We started with a 76-residue helical minibinder that, in the model, lay against the strands and loops of its target, a DUF2196 domain-containing protein from Halobacteria.

The target sequence: MSADRPTREELRRGMAVEIEQTNAENADEADPIQGNIAKILSEEHTEPGGVKVELESGITGRVKSVVPE

The starting binder: SNSFLSPRARRQVNYRILAKFFIKNVMGMDVKTFDLEANRKKVEAKLARFVKDGDLSKEGAKEIFKAIEKIAKENQ

Predicted complex (target, then binder):
């Protein structure tokens, strides 16, 4: 069963998530950014690279995974 | 609380971690030797660009800049 990145329906405001590093000089070596979802920005069930969100920090990025509580 | 983000902390954003990320991964510089005086304009320009492009809120940029200032002061 294919279980790539979380879908829009799996995400809710307040969830702790890890986002993809798209603004780093060396994204492959960048530390992960984690935070709680403030808004879900994507309108599609899935998108290439993951569902786009804004974190409570004000950072926008695409969700890589949900962080367990 | 055993949650990843403690309710007792009232879910505060850790801007120090984000500032370290910015220095290391956006500026490509070493956090422990980072000199804000030498790099102030570049930091401001990159943060302003992220805000303009919609990647970072104005409020988030202000908090990250404050945290960068604190890290740089610690290096003195």

Nothing here was measured at the bench; the structures and the effects on binding were all predicted by computation.

The binder's first helix made much of the contact, reaching from target N36, E56 and S57 at one end to the target loop around A30 and D31 at the other. After the second helix, a binder loop ran alongside target G58, I59 and T60, forming hydrogen bonds from backbone to backbone. Each mutant was made from the best design so far, which I'll call the template, and compared with it. Swaps always refer to binder positions.

The first mutant carried V to Y at position 26, in the first helix, where the valine only grazed target N23 and E25. The modelled interaction got weaker, and the swap was dropped. The mutant could not be placed reliably, so it was only a guess that the larger ring was hard to accommodate.

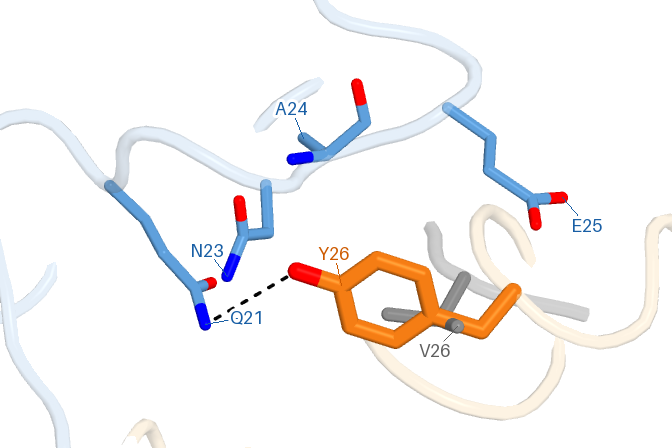
V to Y at position 26, with the old side chain in gray, the new one in orange, and target Q21, N23, A24 and E25 in blue. Only one of the repeated predictions is pictured each time, with dashes for its possible hydrogen bonds; the text follows the consensus of the predictions, so the two can differ.

In the binder loop came D to I at position 55. The aspartate's backbone had been hydrogen-bonded to that of target T60. This swap was computed to be unfavorable, and no trustworthy pose emerged. Isoleucine has the same backbone groups, but its branched side chain may have disfavored the loop shape that presented them.

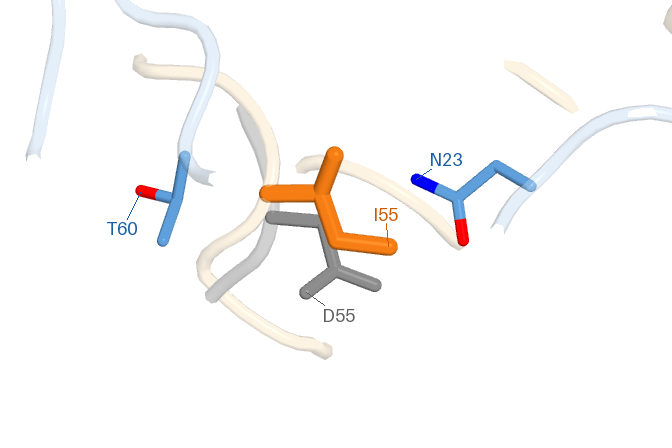
D to I at position 55, overlaid on the template's pose, with target N23 and T60.

Two residues along was S to Q at position 57. This binder serine rested against target G58, and their backbones shared a hydrogen bond. Predicted binding weakened. With the mutant's placement uncertain, I could only suppose that a longer side chain fitted poorly where the chains ran so close.

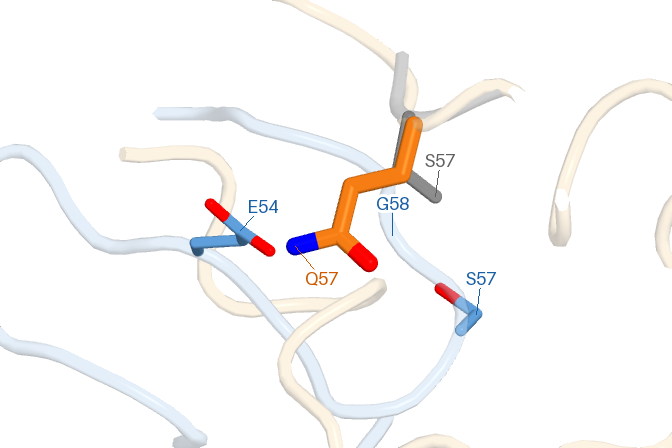
S to Q at binder position 57, laid onto the template's pose, with target E54, S57 and G58.

Back in the first helix, we had R to K at position 11. The arginine lay against target N36 and formed a salt bridge with target E56. The modelled interaction came out weaker, with no dependable pose. Since lysine kept the positive charge, arginine's reach or its broad hydrogen-bonding tip may have mattered.

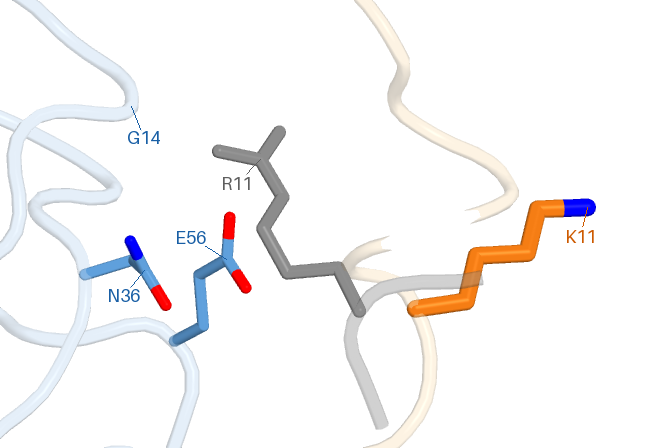
R to K at position 11, near target G14, N36 and E56.

A double mutant combined R to N at position 11 with L to Q at position 56, replacing that same arginine and a loop leucine that leaned on target I59. The pair was computed to be unfavorable, and its contacts could not be assigned. Losing a charge or losing a greasy contact could each have been responsible.

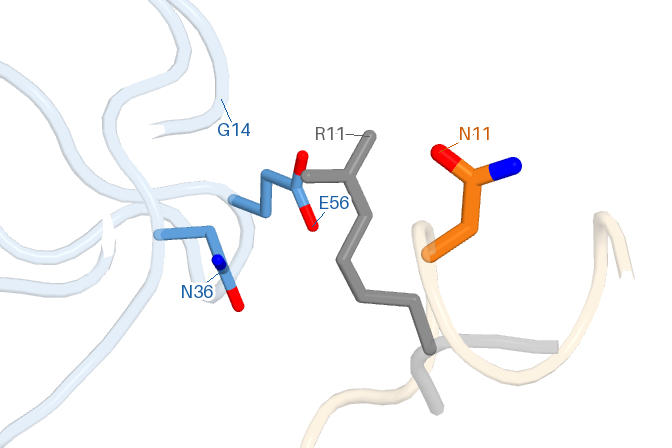
R to N at position 11, superimposed on the template's pose, with target G14, N36 and E56.

Next was Y to H at position 15, where the first-helix tyrosine covered target S57 and hydrogen-bonded to its backbone. Histidine made the modelled interaction weaker and left the pose unresolved. Its shorter side chain plausibly could not reach where the tyrosine hydroxyl had.

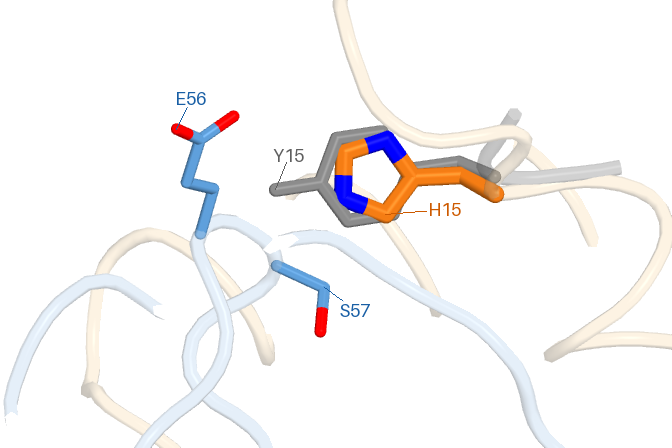
Y to H at position 15, overlaid on the template's pose, with target E56 and S57.

Another mutant paired L to M at position 5 with L to F at position 56. Both leucines were in loops; the former had no consistent partner, while the latter touched target I59. Together the swaps lowered predicted binding, and no reliable arrangement was found. I suspected the rigid ring at position 56, since that site faced the target, but neither swap was tried alone.

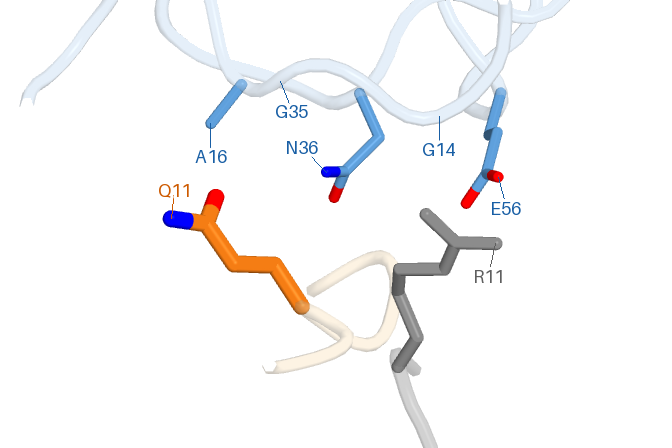
L to F at position 56, laid onto the template's pose, with target S57, G58 and I59.

Then came R to Q at position 11, again replacing the partner of target N36 and E56. The computed effect was unfavorable, and the binder's placement was unclear. Glutamine can form hydrogen bonds but no salt bridge. Taken with the lysine mutant, this suggested that the template relied on arginine's particular combination of shape and charge.

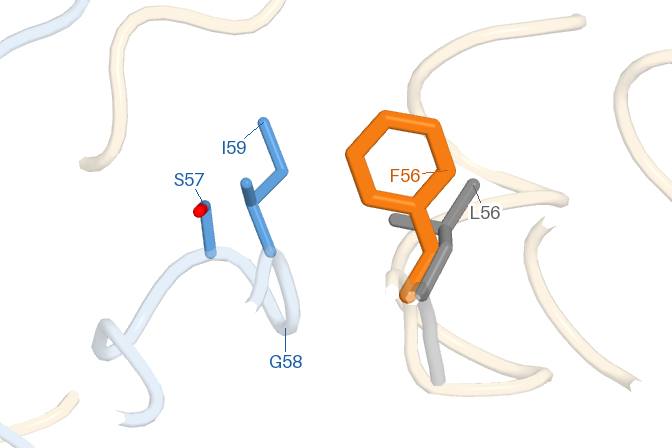
R to Q at position 11, with target G14, A16, G35, N36 and E56.

The third helix received G to S at position 60, where the glycine just brushed target S57. Here the modelled interaction grew weaker. There was no credible pose to explain why, although even a small side chain might have crowded this spot.

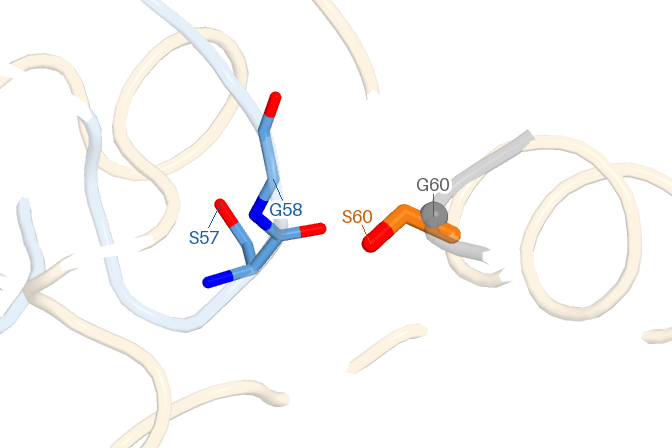
G to S at position 60, superimposed on the template's pose, with target S57 and G58.

With K to N at position 24, the residue replaced was a first-helix lysine in faint contact with target D31. The swap proved unfavorable in the computation, and the geometry stayed uncertain. A positive charge near that aspartate may have helped even without a close contact.

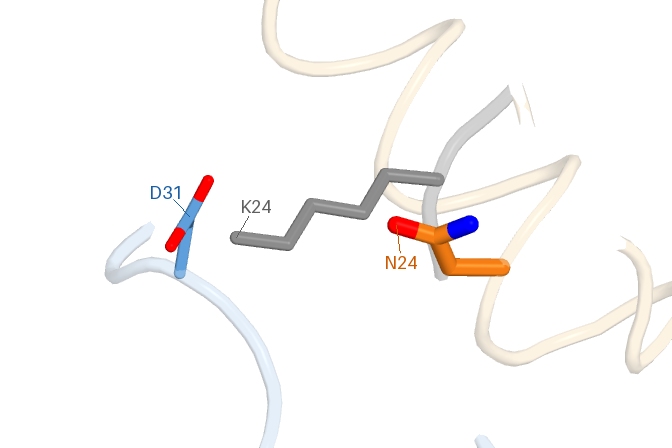
K to N at position 24, beside target D31.

In the second helix we had F to L at position 50, whose ring sat against target N23. The modelled interaction was essentially unchanged, so the starting design remained the template. Leucine touched the same asparagine, which suggested that this contact did not require an aromatic ring.

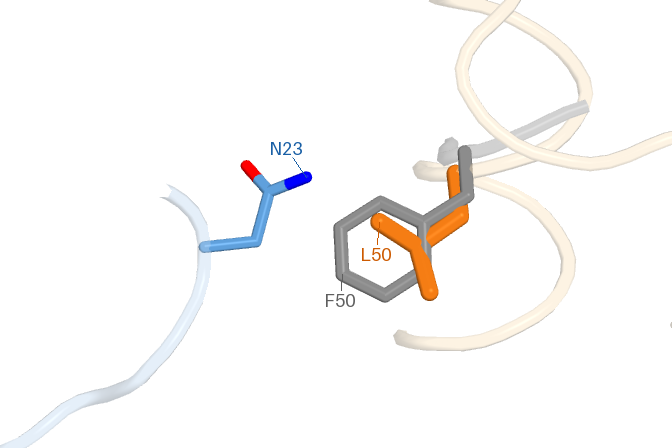
F to L at position 50, beside target N23.

The next swap was F to W at position 21, in the first helix, where the phenylalanine lay across target A30, D31 and I33. The modelled interaction got far stronger, and this mutant became the template. The tryptophan pressed against target Q21, D31 and I33 and hydrogen-bonded to the backbone of D31. Nearby, binder N25 also settled against that aspartate, bonding to both its backbone and its side chain. Tryptophan offers a broad face along with a ring NH that phenylalanine lacks, and that probably suited a site where an isoleucine lay beside an available backbone carbonyl.

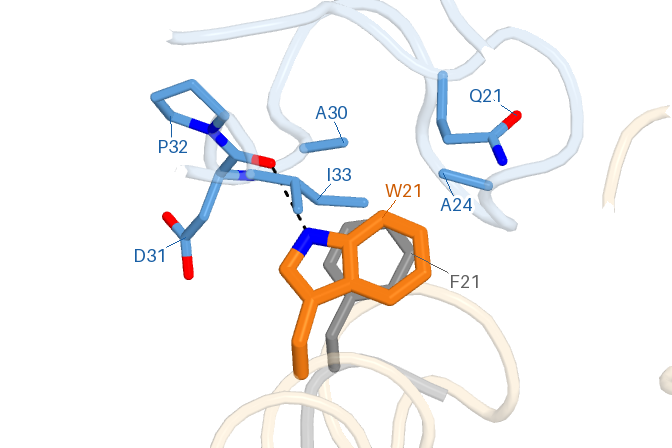
F to W at position 21, among target Q21, A24, A30, D31, P32 and I33.

In the binder loop, G to N at position 54 replaced a glycine that by now only skimmed target T60. This was computed to be favorable and was carried forward. The asparagine hydrogen-bonded to target Q21 and touched target I59. The pose also shifted: binder R10 took over the contact with target N36 and the salt bridge with target E56 from binder R11, and binder V13 came away from E56. The gain could have come from the new side chain, the repositioning, or both.

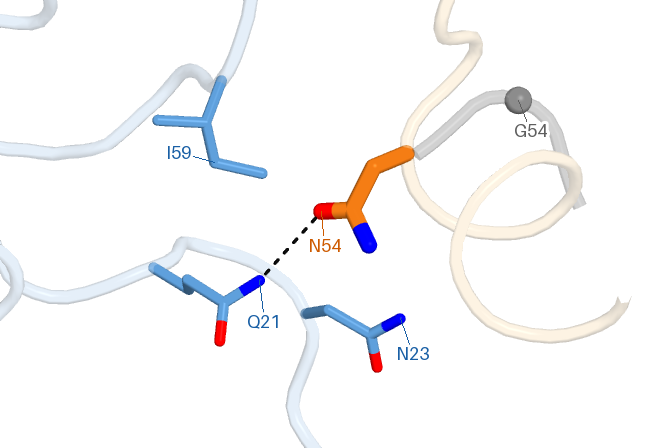
G to N at position 54, with the earlier binder laid onto the new pose, near target Q21, N23 and I59.

Two first-helix swaps then came together, L to N at position 18 and V to L at position 26. In this template, binder L18 rested on target I33 and S57, while binder V26 had no lasting contact. The modelled interaction became much weaker, and both were discarded. Binder N18 hydrogen-bonded to target S57 and the backbone of target Q34, and touched target I59; binder L26 hardly reached target Q21 and N26. Among other rearrangements, binder N14 lost its contact with target G35 and its bond to the backbone of target N36. Burying a polar amide near isoleucines may have cost more than the new bonds repaid, though the two swaps were not separated.

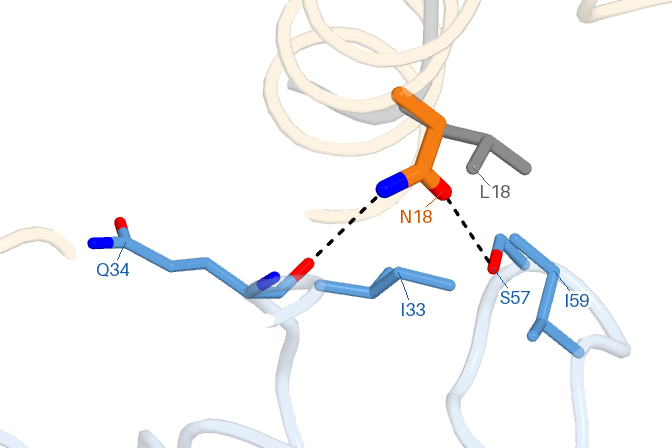
L to N at position 18, with target I33, Q34, S57 and I59.

A different pair was L to A at position 18 and F to M at position 50. The leucine still met target I33 and S57, and the phenylalanine now lay against target I59. Predicted binding strengthened, and both swaps entered the template. The new side chains made only glancing contacts, A18 with target S57 and I59, and M50 with target Q21. Binder D55 now touched target Q21 and bonded to it through its own backbone, and binder R11 met target E56. Meanwhile, binder N54 lost its hold on target Q21 and I59, and binder N14 left target G35. Perhaps less bulk let the surrounding residues seat better, but neither swap could be credited alone.

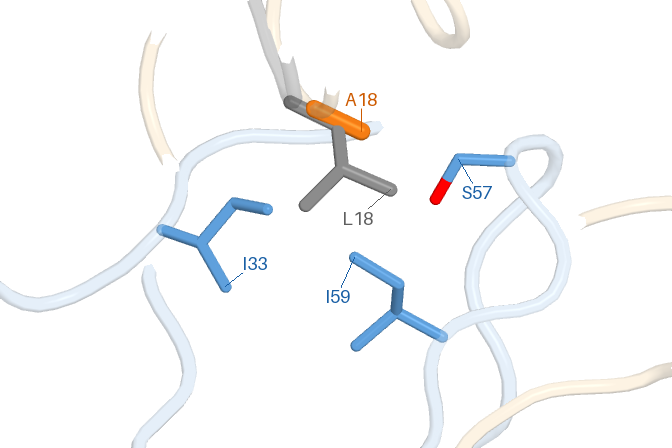
L to A at position 18, with target I33, S57 and I59.

Then there was N to S at position 14. This first-helix asparagine hydrogen-bonded to the backbone of target N36 and the side chains of target N36 and E56, while lying against target E56 and S57. Serine was computed to be unfavorable and was not kept. It still touched target E56 and S57 but made none of those bonds, presumably because it was shorter and lacked the amide. Farther along the helix, binder I17 and W21 lost their packing against target Q34 and D31, respectively.

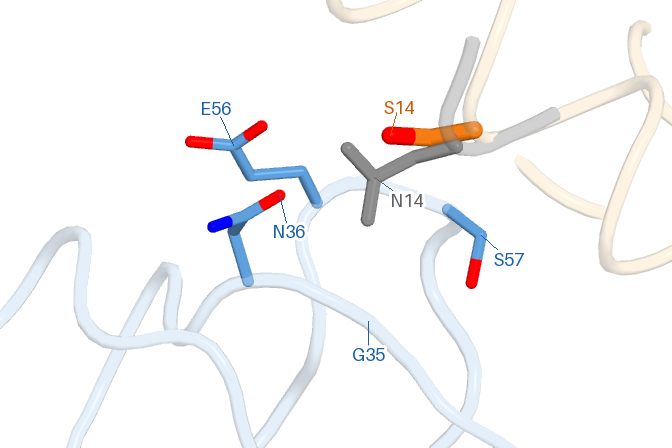
N to S at position 14, with target G35, N36, E56 and S57.

The best design of the series therefore carried L to A at position 18, F to W at position 21, F to M at position 50 and G to N at position 54. Its modelled interaction was far stronger than that of the start, and its interface was predicted with confidence.

Its sequence: SNSFLSPRARRQVNYRIAAKWFIKNVMGMDVKTFDLEANRKKVEAKLARMVKDNDLSKEGAKEIFKAIEKIAKENQ

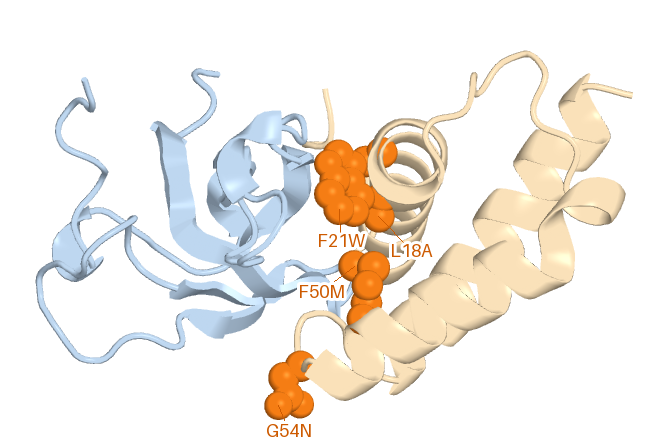
The whole final complex, with the target in pale blue, the binder in pale orange, and side chains that differ from the start as orange spheres.

So what did this target want from a binder? Above all, the predictions favored tryptophan at position 21, covering target I33 and I59 while bonding to the backbone of target D31. Binder K24 added a salt bridge to that aspartate, and binder N25 another bond to its backbone. At the polar patch around target N36 and E56, the favored arrangement had a salt bridge from binder R10, a bond to the target backbone from binder R11, and a hydrogen-bonding amide at position 14. Beside them, binder Y15 and I17 rested on target S57 and Q34.

The predictions also favored keeping binder D55, L56 and S57, which paired backbones with the target strand and set a leucine against target I59, alongside binder I64. Asparagine was preferred to glycine at position 54, although its direct contacts did not persist, and alanine at 18 with methionine at 50 was favored as a pair. The models argued against shortening the polar side chains at positions 11, 14, 15 and 24, against adding bulk at 26, 57 or 60, and against isoleucine at 55. More tentatively, since the evidence came from double mutants, they advised against replacing the leucine at 56 or putting a polar amide at 18, next to the target's isoleucines.